Shaping a minibinder against a Succinatimonas acetyltransferase

A phenylalanine in a loop offers its flat, oily ring at one site on our target, a GNAT family acetyltransferase from Succinatimonas. Its partner here is a 94-residue minibinder. Nothing is measured: every complex is a predicted structure, and every effect on binding is judged from how the modelled interface scores.

The target sequence is: MIEIVDVTDNDLVDMARIESASIVHESRSDGYAPSIEELISLWGNRFLFKSHKAYLLKENGAAKGMMGMQLPLKKGIITALYIDPQFFRMGYGKLLVAKAEQVVVANGGNSLVVEVQKHNFRAQEFYKRLQFVETKVKFTHLIELKKELV

The starting binder is: VDIDDYSPEEAIFLLREELADQKVELRAAQEGSYPGWTDETKDEFLRQIDKYLSSVIENYESGRLPALTPEDAERFKAFRAKVREVQRERAAAR

Modelled complex:
Amino acid sequence: MIEIVDVTDNDLVDMARIESASIVHESRSDGYAPSIEELISLWGNRFLFKSHKAYLLKENGAAKGMMGMQLPLKKGIITALYIDPQFFRMGYGKLLVAKAEQVVVANGGNSLVVEVQKHNFRAQEFYKRLQFVETKVKFTHLIELKKELV
Amino acid sequence: VDIDDYSPEEAIFLLREELADQKVELRAAQEGSYPGWTDETKDEFLRQIDKYLSSVIENYESGRLPALTPEDAERFKAFRAKVREVQRERAAAR
């Protein structure tokens, strides 16, 4: 059984573990991965603000993916999307993006954006398959991808 | 970060996160972590960081960031000075 649930305080460790493992797995110039403790603190501080939301994908009670997002003024911004590396290629990323879209629409919004590093071709292809379209380059190394929602 | 989309407190939190990110990215660029970057790309990257920092400082000085402390403002100013030093060093090396 696959469930996508709101992150609670008890979930912060699992969320941070998935994020840390995914960043380490994808890093090509390793020196930029935060510790689990830093990630727990970061998300705890973000949750002080009601525009921040985060979700865990659980399969049979085991956390296998996470997604963080912001909802300022009916815009949707995916701020993090990570799958536990042990469970890549099982379609969990698509389910988490679908959750982000549902949250934006339920909040009365009509667009969802994400920023992806220019060199991260896999992430760019993943979002483009989900009908996100490149809109601009930021700080030379980031690409903004946007999806209009009905 | 569009500061008008957030409460004053959240805007400052996000600007602090962006400052930390750009410090990391400047270090990565200086250490050669982007080997495909031309001198033009490096110069544009520095211009984009300077533009961001100058915007924050201008908003602070005009009163548009009331939750930003003078100590925070000095952190943004110090990093802008660092960015400009790197720009001068690159120009001098040509």
């Amino acid at each position: 059984m696959i469930e996508i649930v709101d992150v609670t305080d008890n979930d912060l460790v699992d969320m941070a573990r998935i994020e840390s493992a995914s960043i380490v797995h994808e890093s090509r110039s390793d020196g930029y991965a935060p510790s689990i403790e830093e990630l727990i603190s970061l998300w705890g501080n973000r949750f002080l603000f009601k525009s921040h939301k985060a979700y865990l994908l659980k399969e049979n009670g085991a956390a296998k993916g996470m997604m963080g997002m912001q909802l300022p003024l009916k815009k949707g911004i995916i701020t993090a999307l990570y799958i536990d590396p042990q469970f890549f290629r099982m379609g969990y990323g698509k389910l988490l993006v679908a959750k982000a879209e549902q949250v934006v629409v339920a909040n009365g919004g009509n667009s969802l954006v994400v920023e992806v590093q220019k060199h991260n071709f896999r992430a760019q292809e993943f979002y483009k398959r989900l009908q996100f379209v490149e809109t601009k380059v930021k700080f030379t190394h980031l690409i903004e991808l946007k999806k209009e929602l009905v | 970060v569009d500061i008008d989309d957030y409460s004053p407190e959240e805007a400052i939190f996000l600007l602090r996160e962006e400052l930390a990110d750009q410090k990391v990215e400047l270090r990565a660029a200086q250490e050669g972590s982007y080997p495909g970057w031309t001198d033009e790309t490096k110069d544009e990257f520095l211009r984009q960081i300077d533009k961001y920092l100058s915007s924050v400082i201008e908003n602070y000085e005009s009163g548009r960031l009331p939750a930003l402390t003078p100590e925070d403002a000095e952190r943004f100013k110090a990093f802008r000075a660092k960015v400009r030093e790197v720009q001068r060093e690159r120009a001098a090396a040509r």

That phenylalanine, target F139, meets Q22 in the binder's first helix and Q48 and Y52 in its second. Binder E25, W37 and F45 gather around target H141. Elsewhere, binder E10, F13 and E17 face the target stretch from N45 to H52, while binder D5 and Y6 meet the target loop holding P72, L73 and K75. All mutations are in the binder, and each mutant is made from, and compared with, the best design so far.

What does E25D do in the first helix? It is expected to hurt. Glutamate lies against target H141, whereas the aspartate mutant cannot be placed reliably on the target. The charge is unchanged, so holding it closer to the backbone may be the problem.

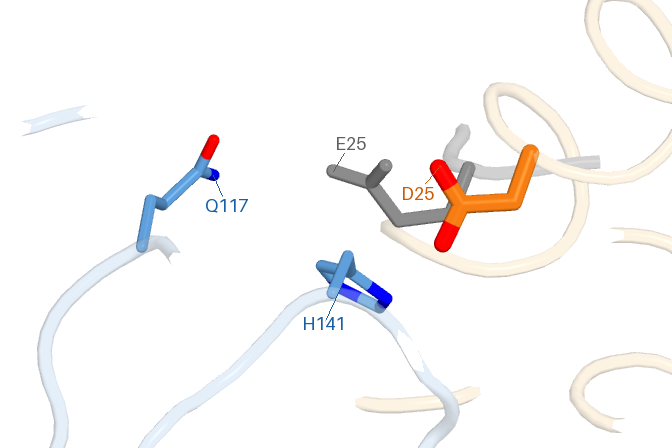
E25D near target Q117 and H141, overlaid on the earlier pose, with the old side chain gray, the new one orange and target residues blue. Throughout, dashed lines are the polar contacts of just the one model drawn; only those that persist from model to model count as bonds in the text.

How do Q22L and A28K, both in the first helix, fare together? They score above the start and are kept. Leucine maintains glutamine's contact with target F139, and lysine reaches target Y32, where alanine had no stable partner. Binder Q48 also gains hydrogen bonds to the backbone of target F139 and T140. Both new side chains can lay hydrocarbon against a ring, so either could be responsible.

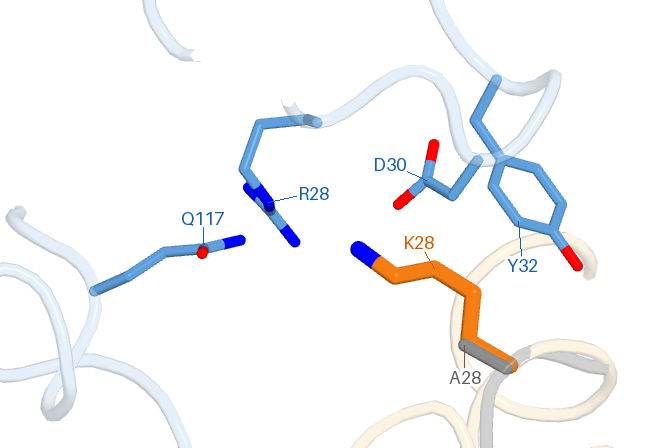
A28K with target R28, D30, Y32 and Q117.

What follows from D5Y with E10N? This mutant scores far below the best design so far. Beforehand, binder D5 touches target P72 and L73, and binder E10 rests on target F49 while hydrogen bonding to S51 and H52. Afterwards, no dependable arrangement emerges. Asparagine may be too short for those bonds, or tyrosine too bulky for the loop.

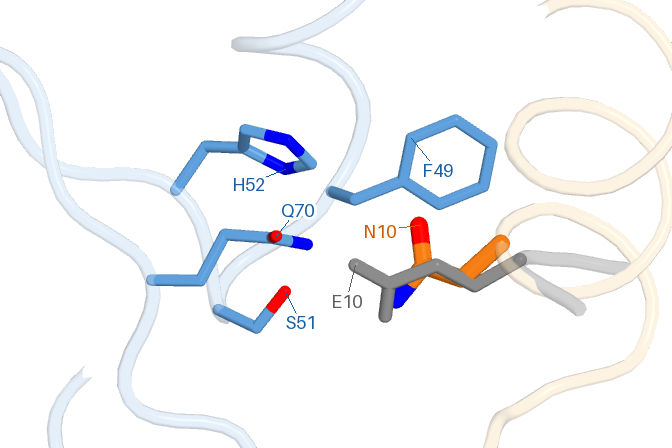
E10N overlaid on the earlier pose, with target F49, S51, H52 and Q70.

What about L22T with W37L? The pair is expected to hurt. Binder position 22 lets go of target F139, and position 37, in the loop after the first helix, lets go of target H141. Binder F45 picks up a contact with that histidine, but apparently cannot make up for the smaller side chains.

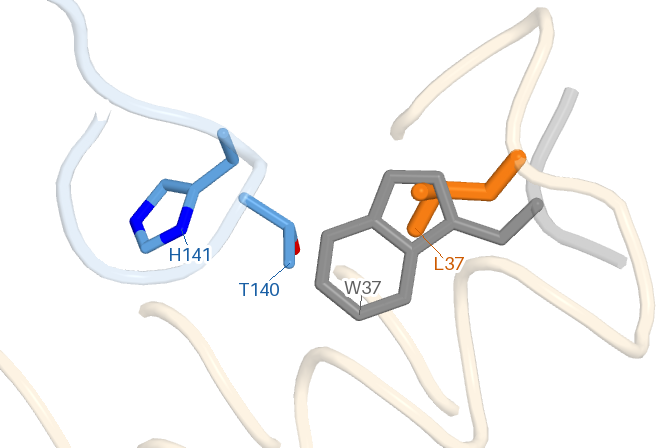
W37L beside target T140 and H141.

How does the binder respond to D5I and F13I? Its score falls far below that of the best design so far. Binder F13 normally spreads across target N45, R46 and F49, and binder D5 meets target P72 and L73. With the isoleucines, the binder's placement is uncertain. Losing the broad ring is a plausible cause, though neither mutation is tested alone.

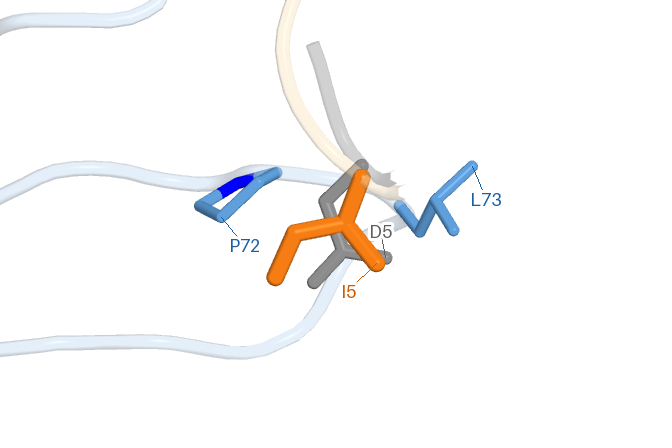
D5I beside target P72 and L73.

What does Y6L do in the loop before the first helix? It is expected to hurt badly. Tyrosine lies on target P72, and the leucine mutant yields no convincing complex. Aromatic rings pair well with proline, and hydrophobicity alone seems to be no substitute.

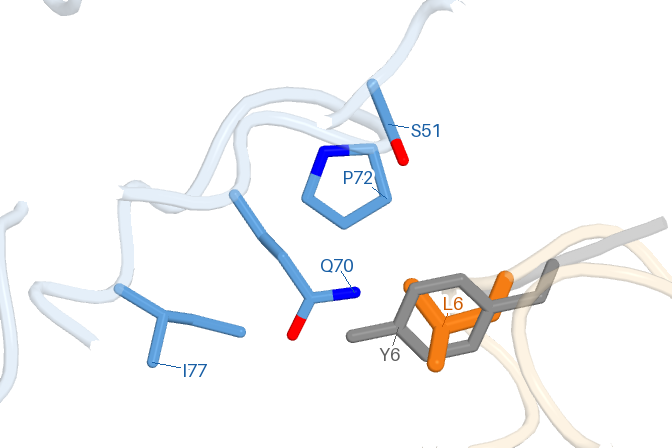
Y6L with target S51, Q70, P72 and I77.

Where do E17D and Q48F leave the design? Together they score far below the best design so far. Binder E17 had a salt bridge to target R46, and binder Q48 had hydrogen bonds to the backbone of target F139 and T140. The mutant has no trustworthy pose. Aspartate has less reach and a phenyl ring cannot make those hydrogen bonds, so both may contribute.

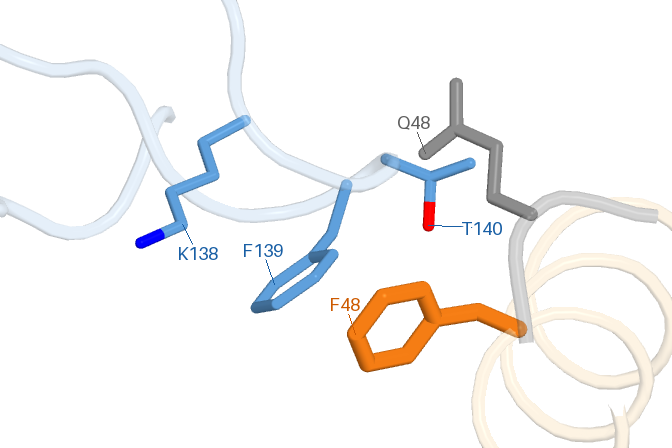
Q48F with target K138, F139 and T140.

What comes of Y52F in the second helix? It scores about level and is not kept. Either ring sits against target F139, suggesting that the hydroxyl matters little. Binder E18 gains contact with that same target residue, while binder Q48 loses its hydrogen bonds to the target backbone.

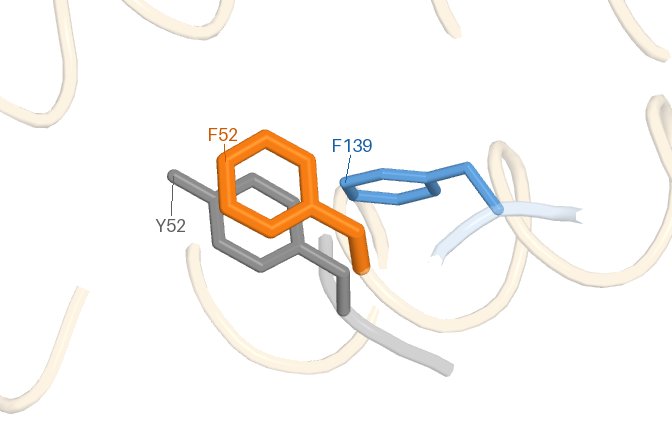
Y52F beside target F139.

How do D5L and E10Y fare together? They score below the best design so far. Leucine keeps target L73 but loses P72. Tyrosine retains target F49 and H52, trading the hydrogen bond with S51 for bonding and packing with Q70, and binder E18 gains contact with target F139. These mixed changes do not clearly explain the drop.

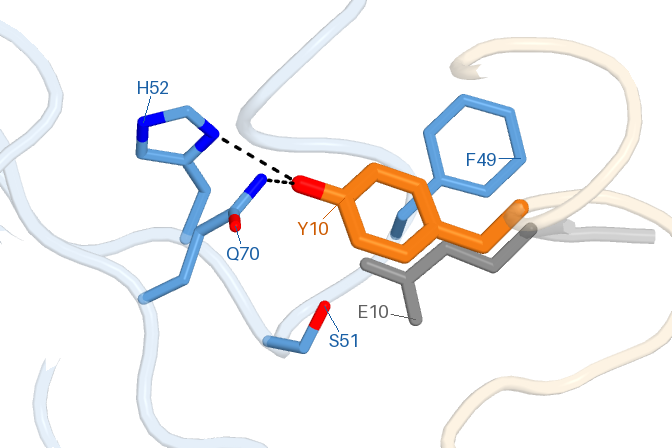
E10Y with target F49, S51, H52 and Q70.

What happens with E25S and F45L? They are expected to hurt a great deal. Binder E25 had rested on target H141 and binder F45 on target F139, but the mutant cannot be positioned with confidence. Removing a ring from the second helix may leave a gap, although the serine could share the blame.

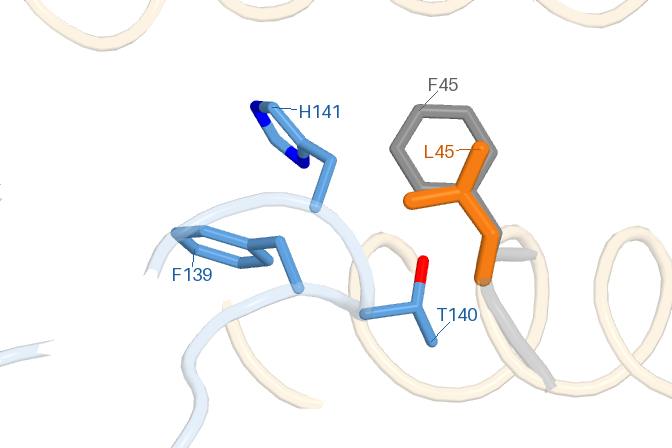
F45L overlaid on the earlier pose, with target F139, T140 and H141.

What is the effect of L68M, in a later loop? It is expected to help, and it is carried forward. Neither leucine nor methionine touches the target consistently, though binder W37 gains contact with target T140. Any benefit is presumably indirect, and the contacts do not reveal how it arises.

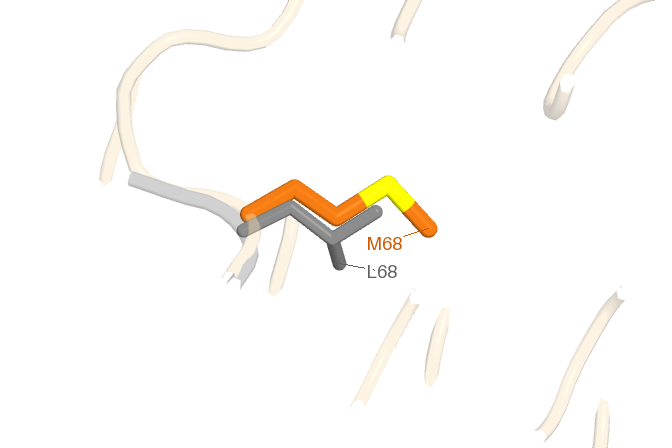
L68M, with no target residue close enough to be drawn.

How does L22I fare? It scores far below the best design so far. Leucine sits against target F139, while its isomer leaves the complex poorly defined. Isoleucine branches right next to the backbone, as does the threonine tried earlier, so side-chain shape probably matters at this helical position.

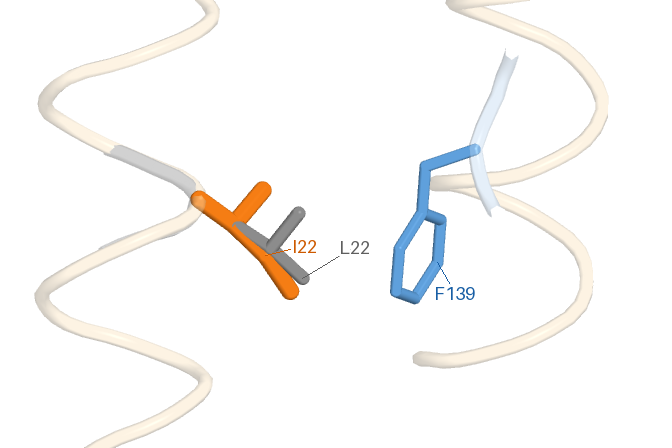
L22I overlaid on the earlier pose, beside target F139.

What does D5L do alone? It is expected to make little difference, and aspartate stays. Both side chains touch target P72 and L73, but leucine gives up the salt bridge that aspartate makes with target K75 in this design. That charge pair appears dispensable here, perhaps offset by nonpolar contact.

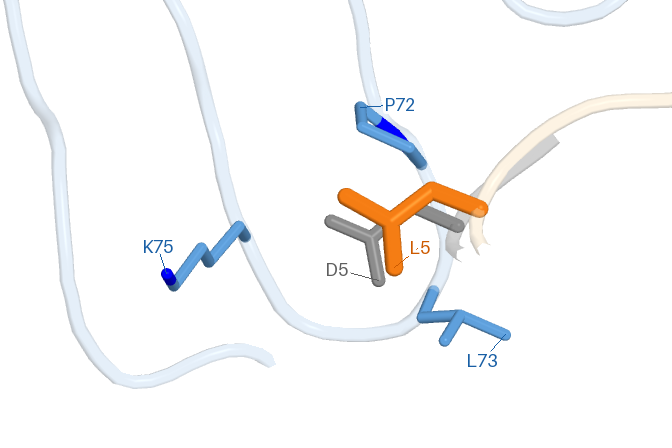
D5L with target P72, L73 and K75.

What if E17D is paired with K28S? The mutant scores below the best design so far. The salt bridge to target R46 dwindles to a glancing contact, and binder position 28 has no consistent partner in either model. Binder Y6 and E25 gain hydrogen bonds to target Q70 and H141, respectively. Binder F45 shifts from target T140 to H141, and binder W37 also leaves that threonine. Both mutants containing E17D fall behind, which suggests, without proving, that glutamate's length matters.

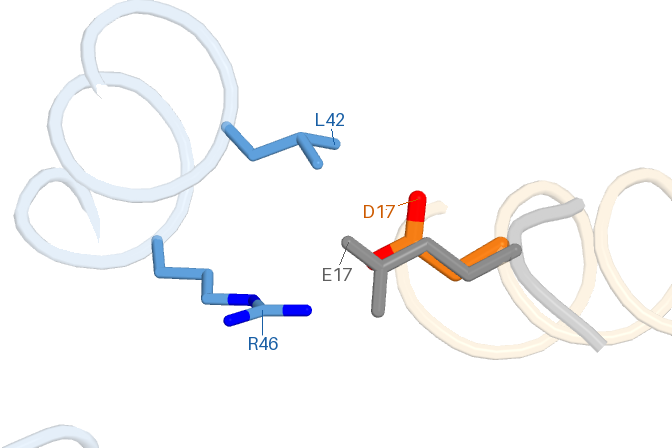
E17D beside target L42 and R46.

What comes of E18I in the first helix with F45S in the second? The combination is expected to hurt severely. Before the change, binder E18 forms a salt bridge with target K138, and binder F45 lies across target F139 and T140. After it, the prediction settles on no reliable complex. Isoleucine cannot pair with a charge and serine covers far less surface than a ring, so either loss could matter.

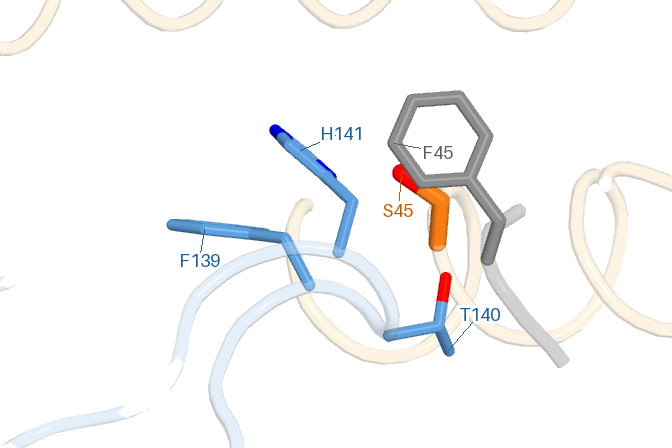
F45S with target F139, T140 and H141.

What do the loop mutations Y6N and S33L bring? They are expected to help, and both are kept. Asparagine exchanges tyrosine's contact with target P72 for a hydrogen bond to Q70, an option that leucine at position 6 lacked. At position 33, leucine finds target Y32 where serine had no regular contact. Binder D5 gains a backbone-to-backbone hydrogen bond with target L73, and binder E10 and E25 bond to target Q70 and H141, respectively, though binder W37 loses target T140. The credit cannot be divided between the mutations.

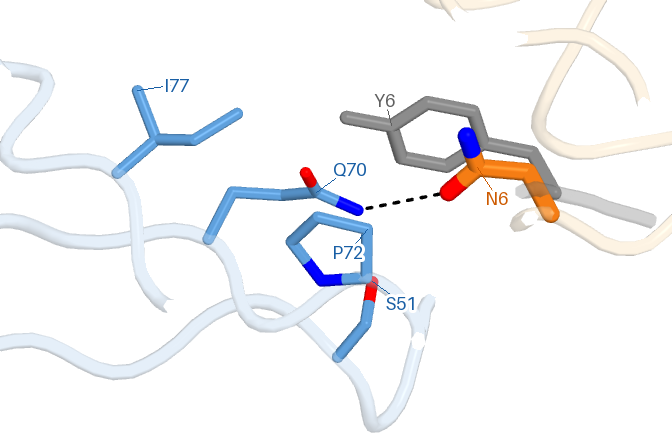
Y6N with target S51, Q70, P72 and I77.

How does D5L do alongside F45H? This mutant scores far below the best design so far. Leucine touches target P72 and L73 but lacks the backbone hydrogen bond to L73, and binder position 45 moves from target F139 to T140. Binder N6 and E25 also lose their hydrogen bonds to target Q70 and H141. Since D5L alone made little difference in an earlier design, the smaller, more polar histidine is the likelier cause, although the loop around binder position 5 has changed since then.

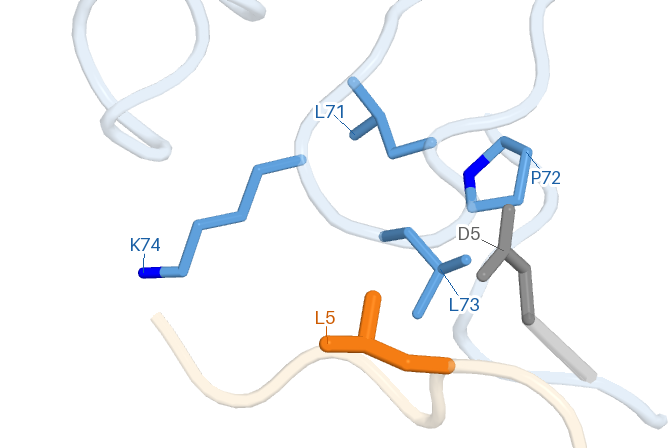
D5L with target L71, P72, L73 and K74, with the old binder overlaid on the new pose.

What do V24I and E25A do in the first helix? They score above the best design so far and are kept. Isoleucine, like valine, lies against target Y32, while alanine stays in touch with target H141 without glutamate's hydrogen bond. Binder P35, W37 and F45 gain contacts with target H119, T140 and H141, respectively. Alanine suits a helix better than the aspartate and serine tried there and may let its neighbors draw closer, but the larger isoleucine could equally be responsible.

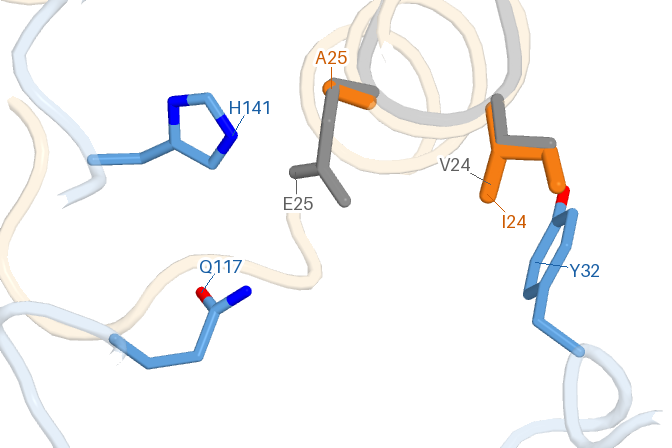
E25A and V24I with target Y32, Q117 and H141.

The best design overall carries Y6N, Q22L, V24I, E25A, A28K, S33L and L68M. It scores far above the start, and its interface is predicted with confidence.

Its sequence is: VDIDDNSPEEAIFLLREELADLKIALRKAQEGLYPGWTDETKDEFLRQIDKYLSSVIENYESGRLPAMTPEDAERFKAFRAKVREVQRERAAAR

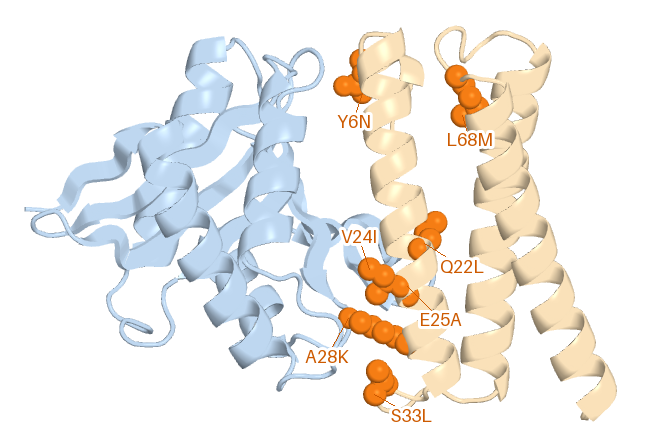
The whole final complex, with the target pale blue, the binder pale orange and the side chains that differ from the start as orange spheres.

What does this target want from a binder? Around target F139, T140 and H141, the predictions favor a largely nonpolar cluster: binder L22, A25, W37 and F45, with glutamine at 48 and either tyrosine or phenylalanine at 52. Binder Y34 and P35 extend the cover to target H119. Target Y32 is met by nonpolar side chains at binder positions 24 and 33, along with the long chains of R27, K28 and E31.

Across the rest of the site, the favored design lays binder F13 over target N45, R46 and F49, and offers hydrogen bonds from binder N6 to target Q70 and from binder E10 to target S51 and Q70. Binder E17, E18 and K28 form salt bridges with target R46, K138 and D30, respectively. The one between binder D5 and target K75 appears optional.

The predictions most clearly disfavor leucine at binder position 6, isoleucine at 22 and aspartate at 25, each tested alone. With less certainty, because the mutations come in pairs, they also argue against shortening binder E17, replacing E10, E18 or Q48, and giving up the large rings of F13, W37 and F45.